# Fitting a minibinder to a molluscan Bcl-2 family protein

The surface we are looking at is a long groove between helices, with a hydrophobic floor and charged and polar residues along its rims. It belongs to a molluscan protein containing Bcl-2 homology regions 1–3. Our 69-residue minibinder lays its first helix along that groove. Every structure and binding outcome here comes from prediction, with no experimental measurement behind it.

The target: MASKMQQPSAFFPTEEERKTQKDHLNTNDVANQGRLLLNSFIHDRMVRDGIINAPVVSDLQEPGTPCGPPMHHSREIARALRCIGDELDRDQKLQELVKKVPPEAERKTFYSVASQIFSDGVFNWGRVVALFYFAYKVCVKALDRVPLIRAIINLIVDIIRDKLAQWIIDRGGWEAIREYFGATWQQVAVVTGAGMAVAAGIYFYNKS

The starting binder: DDDDEDEYEKYLVVLFRYFLARIIARDDPDLREIAEDFRRRLAAADSPDEAFDASRDFLSRLREAARNQ

Structure prediction before any mutation:
């Protein structure tokens, strides 16, 4: 019964940031929030995977890159994103395909791929997760070349802005990704064994 | 010359669609068979063209399933 809401002190918005979120999010706001999540995800995975001389988070973007408005639950979201990649890391066919992609991927090639994949008009959080994991795997291939890593990140952020941001806005912002992490989130992020047992029991009871 | 660029683009498309299929197979029971069929065809593919055809068919079946919902 304890109140556990804590506002991170580092996220108090400036007057400029308050103005950009005063009425509603726009696609640039969502893209900038996405950049924060993506940079954190990439950095955390590089450190976890033992990459020596991994770029620091500030190196992953140009100085002066705009911040997005603050978002609630950003740590939970970033943590959940890290866990999703674990199954994919063990998929040998997937890793074989990653090896065939050169690290010097051109902007037009990446954007062409994204345009084809999103041209069917289908949007869901799974495609967002796929973009994040793909970005990480390509960035690892570009180690020691920070400008190339920045270029890869900028392309993914542009795809988010151009193809996904309005859909994300329509669902209520990045915080809505928590719907996607439902059962997985209960297993990974929160819980004692009791919570997982309850969730599993409800699931199996409802399927019968 | 353009064949090399075309082959590279095909691998990128296959890679991204396979990421999607793995997420779908975990998350969506109604679409799981479509995603698993792609995975099986990709495992058996011996060329970039075969892999790309499998990925195109996967996307086509995914669109058809969405329209029938």
């Amino acid at each position: 019964m304890a109140s556990k809401m804590q506002q991170p002190s580092a996220f108090f918005p400036t007057e400029e940031e308050r103005k950009t979120q005063k009425d509603h999010l726009n696609t640039n706001d969502v893209a900038n929030q996405g950049r924060l999540l993506l940079n954190s995800f990439i950095h955390d995975r590089m450190v976890r995977d033992g990459i020596i001389n991994a770029p620091v988070v500030s190196d992953l973007q140009e100085p002066g890159t705009p911040c997005g408005p603050p978002m609630h639950h950003s740590r939970e979201i970033a943590r959940a994103l890290r866990c999703i990649g674990d199954e994919l890391d063990r998929d040998q066919k997937l890793q074989e395909l990653v090896k065939k992609v050169p690290p010097e991927a051109e902007r037009k090639t990446f954007y062409s791929v994204a345009s084809q994949i999103f041209s069917d008009g289908v949007f869901n959080w799974g495609r967002v997760v796929a973009l994040f994991y793909f970005a990480y795997k390509v960035c690892v291939k570009a180690l020691d070349r920070v400008p190339l890593i920045r270029a890869i990140i900028n392309l993914i952020v542009d795809i988010i802005r151009d193809k996904l941001a309005q859909w994300i806005i329509d669902r209520g912002g990045w915080e809505a990704i928590r719907e996607y992490f439902g059962a997985t989130w209960q297993q990974v992020a929160v819980v004692t064994g009791a919570g997982m047992a309850v969730a599993a029991g409800i699931y199996f009871y409802n399927k019968s | 010359d353009d064949d090399d660029e075309d082959e590279y683009e095909k691998y990128l498309v296959v890679l991204f669609r396979y990421f999607l299929a793995r997420i779908i197979a975990r998350d969506d029971p109604d679409l799981r068979e479509i995603a698993e069929d792609f995975r099986r065809r990709l495992a058996a593919a011996d060329s970039p063209d075969e892999a790309f055809d499998a990925s195109r068919d996967f996307l086509s079946r995914l669109r058809e399933a969405a329209r029938n919902q």

Each candidate alters the binder and is compared with the working design, the best one up to that point. Changes lie in the first helix unless I say otherwise.

## 1. Leu15Lys + Leu20Asn

Leu15 lies against the target's Leu94, Leu97, Val98 and Phe134, and Leu20 against its Arg127. The candidate ranks lower and cannot be placed reliably on the target. Burying a charged lysine in so greasy a patch is a plausible cause, though the asparagine may contribute.

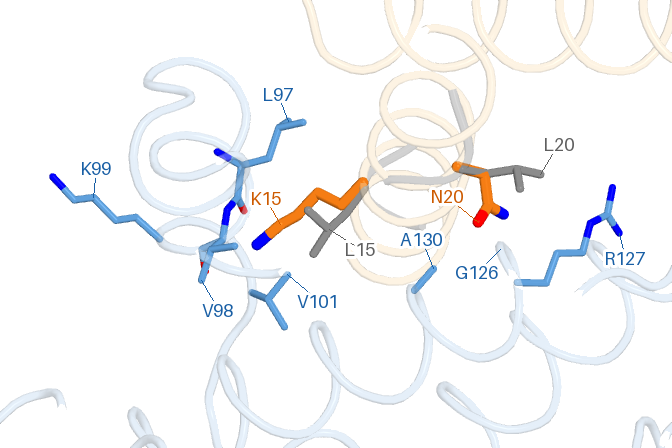
Leu15Lys + Leu20Asn overlaid on the earlier pose near target Leu97, Val98 and Arg127, with old side chains gray, new ones orange and target residues blue. Here and below, any dashes link polar atoms that lie close in one sampled model; a bond that most other predictions lack is treated as absent in the text.

## 2. Phe16Lys

Phe16 reaches down to the target's Ile117, Ala130 and Leu131. With lysine here we have a poorer predicted binder, and its pose is uncertain. This hydrophobic floor probably offers nothing to repay stripping water from a charge.

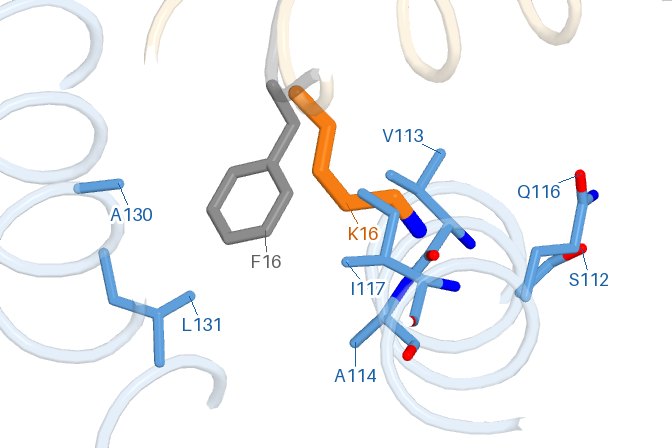
Phe16Lys overlaid on the earlier pose, beside target Ile117, Ala130 and Leu131.

## 3. Glu5Trp

Glu5 sits close to a like charge, the target's Glu106. The candidate ranks about the same, so we keep glutamate. Tryptophan rests on target Thr109, while the binder's Glu9 trades hydrogen bonds to target Ser112 and Gln116 for one to Thr109. These shifts may simply cancel.

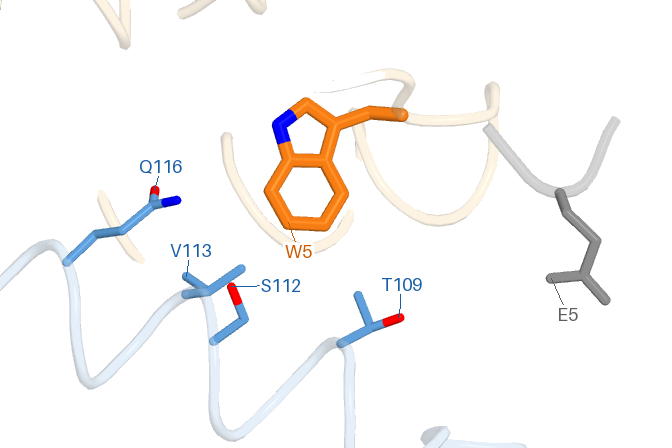
Glu5Trp near target Thr109, Ser112 and Gln116, with the old binder overlaid on the new pose.

## 4. Val13Leu

Val13 touches the target's Val113. Leucine makes a better predicted binder, and this becomes the working design. The longer side chain keeps Val113 and also reaches target Gln116. It likely covers the groove's edge more fully, and leucine generally suits a helix better than valine does.

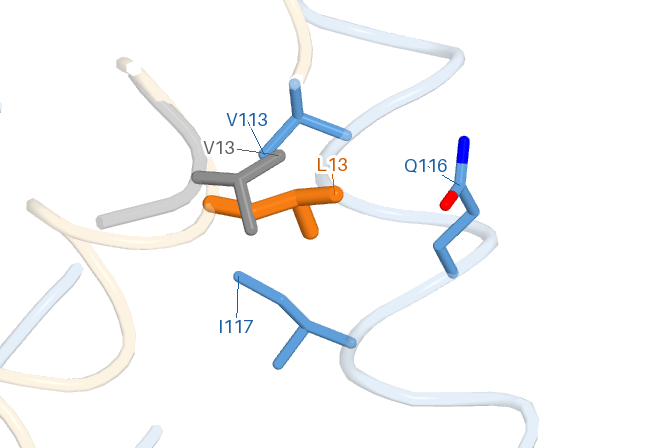
Val13Leu with target Val113, Gln116 and Ile117.

## 5. Arg26Thr

Arg26 forms a salt bridge with the target's Glu87. This candidate ranks far lower, with no dependable pose. Threonine has neither the charge nor the reach for that bridge, which suggests the pairing helps anchor this end of the helix.

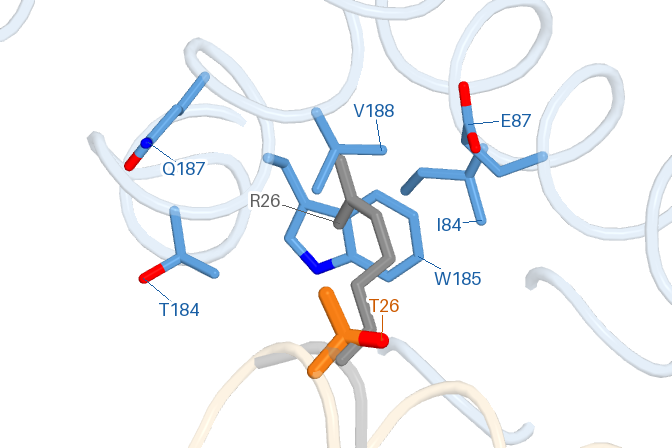
Arg26Thr near target Ile84 and Glu87.

## 6. Glu9Met + Leu12Tyr

Glu9 hydrogen-bonds to the target's Ser112 and Gln116, while Leu12 nestles among its Val101, Phe110 and Val113. The result is a far poorer predicted binder whose position is unresolved. Methionine gives up the polar contacts and tyrosine may crowd the pocket, but we cannot separate their effects.

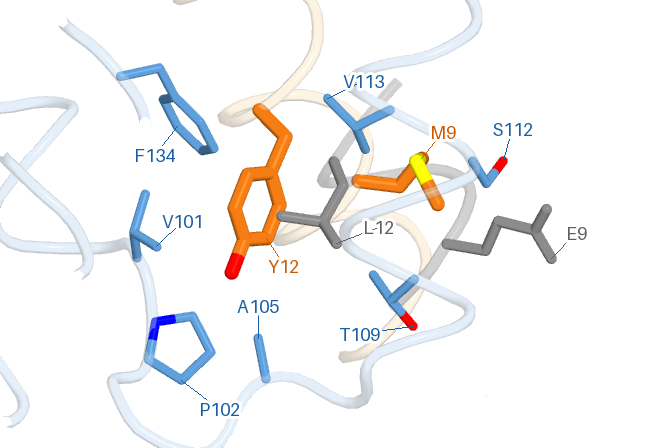
Glu9Met + Leu12Tyr among target Val101, Ser112, Val113 and Phe134.

## 7. Tyr11Arg + Arg26Leu

Tyr11 covers the target's Leu97 and Lys100 and hydrogen-bonds to the Leu97 backbone; Arg26 pairs with target Glu87. The candidate ranks lower, and its placement is doubtful. Again the salt bridge is removed, though putting arginine beside the positive Lys100 could also hurt.

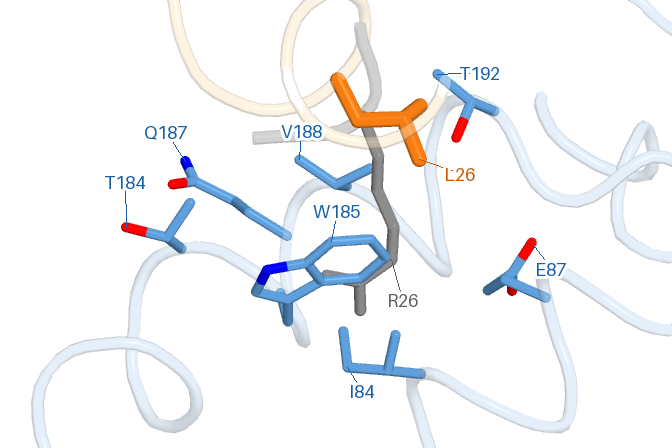
The Arg26Leu change near target Ile84 and Glu87.

## 8. Phe19Met

Phe19 sits among the target's Leu94, Val98, Ala130, Tyr133 and Phe134. Methionine gives a far better predicted binder, which we carry forward. It retains Leu94, Tyr133 and Phe134, while the binder's Phe16 now meets target Ala130 and its Ile23 meets target Leu88. My inference is that a slimmer, flexible side chain lets the helix settle more comfortably, even though it touches less itself.

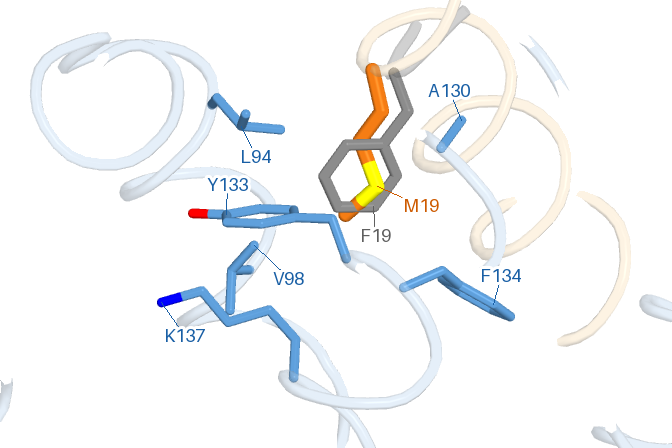
Phe19Met surrounded by target Leu94, Tyr133 and Phe134.

## 9. Tyr8Thr + Asp27Ser

Tyr8 leans on the target's Pro102, Ala105 and Thr109, and Asp27 only grazes its Tyr180, Phe181 and Thr184. Together the changes rank far higher, giving a new working design. Thr8 keeps Pro102 and Ala105, Ser27 settles against Tyr180, and the binder's Arg26 gains target Ile84. Less bulk at one end, or the loss of a charge beside aromatic rings at the other, may ease the fit; neither change can claim the credit alone.

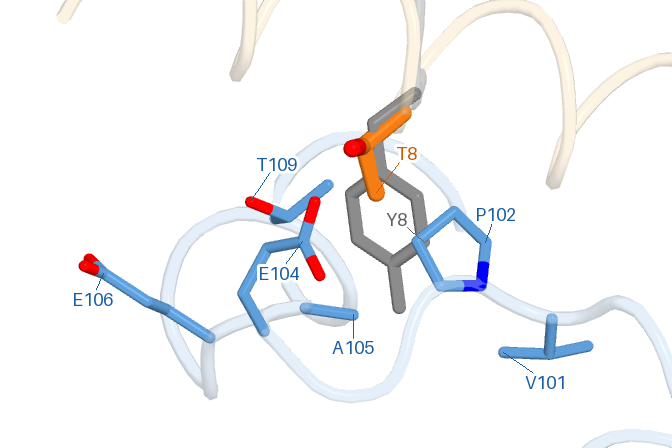
The Tyr8Thr change beside target Pro102, Ala105 and Thr109.

## 10. Phe16Tyr + Leu59Met

Phe16 now contacts the target's Ile117, Ala130, Leu131 and Phe134. Leu59, in the third helix, just brushes target Asp120 and Arg127. This pair is a better predicted binder, and we keep both changes. Tyr16 preserves the ring's contacts and adds a hydrogen bond to the Arg127 backbone, while Met59 stays peripheral. Elsewhere, the binder's Leu12 gains target Val138. The hydrogen bond is a tempting explanation, but this comparison does not isolate it.

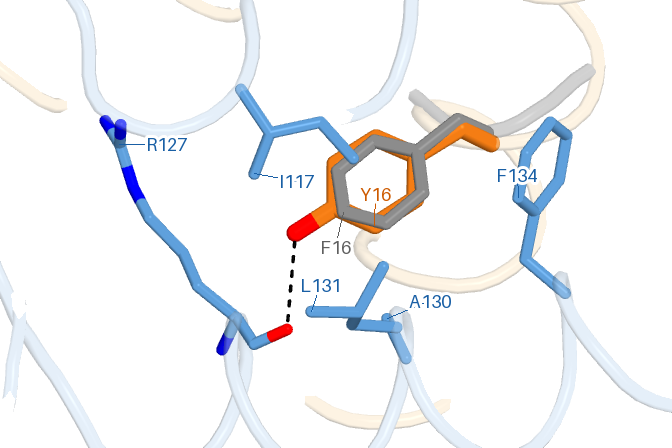
The Phe16Tyr change with target Ile117, Arg127, Ala130, Leu131 and Phe134.

## 11. Tyr16Leu

Tyr16 holds that hydrophobic pocket and the bond to the target's Arg127 backbone. With leucine the ranking is essentially unchanged, and tyrosine stays. Leucine contacts target Val113, Ile117, Ala130 and Phe134 without any hydrogen bond. Recalling the lysine, we can infer that hydrophobic filling matters more here than the ring or its hydroxyl.

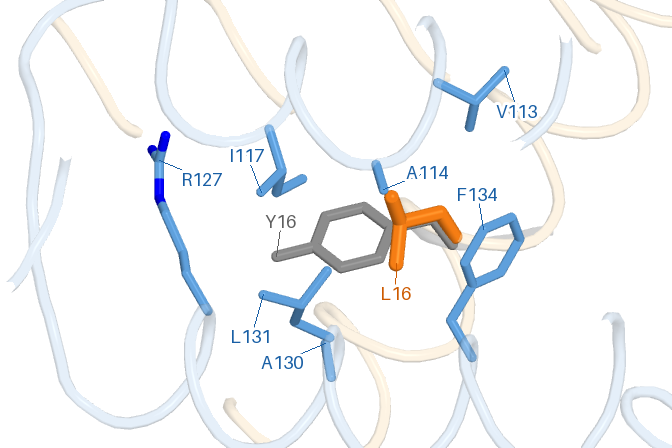
Tyr16Leu among target Val113, Ile117, Ala130 and Phe134.

## 12. Ile24Phe + Arg39His

Ile24 scarcely reaches the target's Tyr180, while Arg39, in the second helix, forms a salt bridge with target Asp91. The candidate ranks lower. Phe24 finds target Asn124 and Gly126, but His39 makes no lasting contact. The lost bridge may outweigh the new packing, or the ring itself may fit awkwardly.

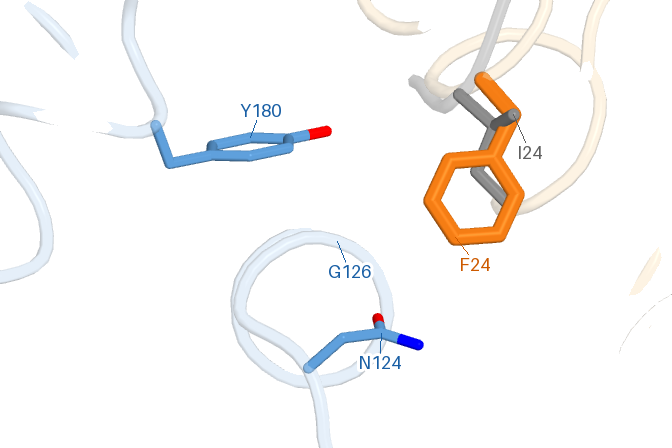
The Ile24Phe change near target Asn124, Gly126 and Tyr180.

## 13. Ser27Ala

Ser27 rests against the target's Tyr180. Removing its hydroxyl yields a poorer predicted binder, although alanine touches both Tyr180 and target Phe181. The local contacts do not explain this. Farther off, the binder's Arg39 loses its bridge to target Asp91 and its Leu12 loses target Val138, so the helix may sit differently.

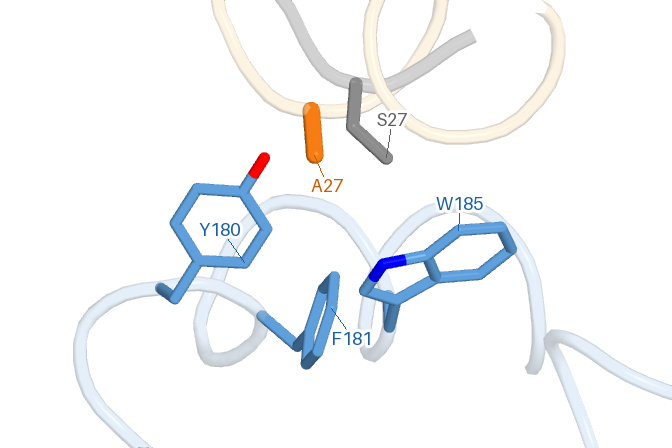
Ser27Ala beside target Tyr180 and Phe181.

## 14. Tyr11Ala + Arg22Gln

Tyr11 spans the target's Leu97, Lys100, Val101 and Pro102, with its bond to the Leu97 backbone. Arg22 touches target Leu88 and pairs with Asp91. This combination ranks lower. Ala11 hardly reaches the target, Gln22 keeps only a hydrogen bond to Asp91, and the binder's Arg39 bridge disappears too. Lost coverage and lost charge pairing could both matter.

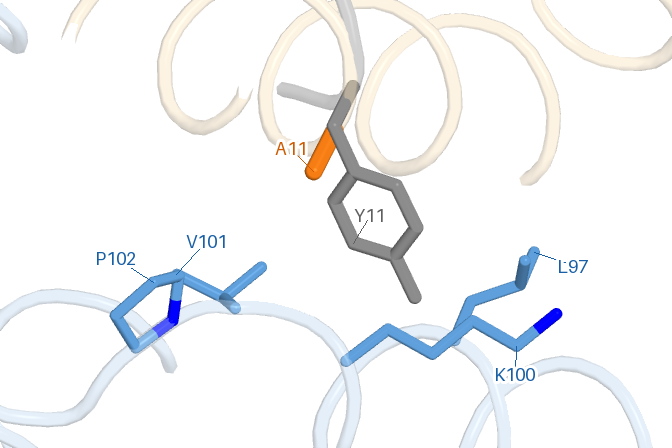
The Tyr11Ala change beside target Leu97, Lys100, Val101 and Pro102.

## 15. Arg63Tyr

Arg63, in the third helix, lies against the target's Asp120 and Val122 and forms a salt bridge with the aspartate. Tyrosine ranks about level, so arginine remains. The ring touches both residues without the bridge, suggesting that this outlying charge pair is replaceable.

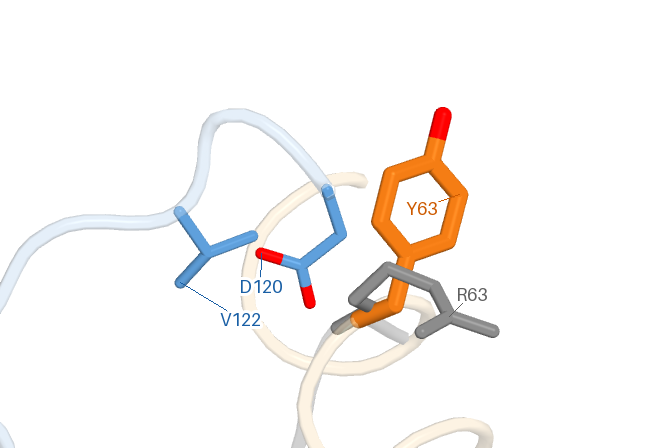
Arg63Tyr with target Asp120 and Val122.

## 16. Glu5Ala

Glu5, still near the target's Glu106, now also touches and hydrogen-bonds to its Thr109. Alanine makes a comparable predicted binder and is not adopted. It has no steady target contact. Since tryptophan also made little difference, this position appears tolerant.

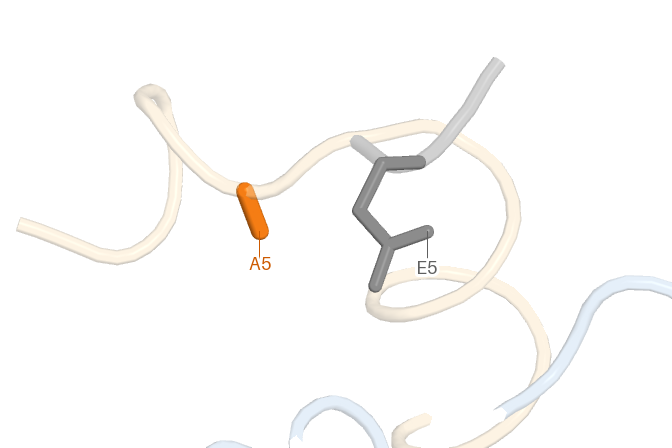
Glu5Ala with the old binder overlaid on the new pose, and no target residue near enough to draw.

## What this target wants

The best design overall is candidate 10, carrying Tyr8Thr + Val13Leu + Phe16Tyr + Phe19Met + Asp27Ser + Leu59Met. It ranks far higher than the start, and its interface is predicted with confidence.

The final binder: DDDDEDETEKYLLVLYRYMLARIIARSDPDLREIAEDFRRRLAAADSPDEAFDASRDFMSRLREAARNQ

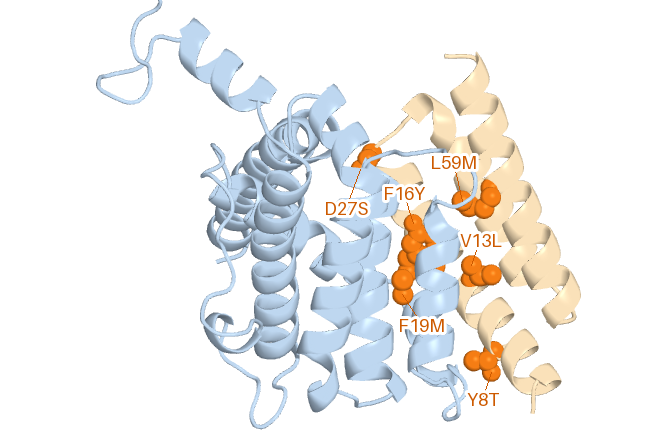
The final complex, with the target pale blue, the binder pale orange and side chains that differ from the start as orange spheres.

The predictions favor a well-fitted hydrophobic stripe along the binder's first helix: leucine at 12, 13 and 15, tyrosine or leucine at 16, and flexible methionine over phenylalanine at 19, with Leu20 and Ile23 continuing the stripe. They disfavor lysine at 16, and probably buried charge at 15 or a bulky ring at 12, though those two come from paired changes.

On the rims, they favor the binder's Arg26 opposite target Glu87. Paired changes also suggest keeping its Arg22 and Arg39 by target Asp91, its Glu9 by target Ser112 and Gln116, and its Tyr11 over target Leu97. Small polar residues at 8 and 27 are favored together, with serine preferred to alanine at 27. Binder positions 5 and 63 leave room for choice.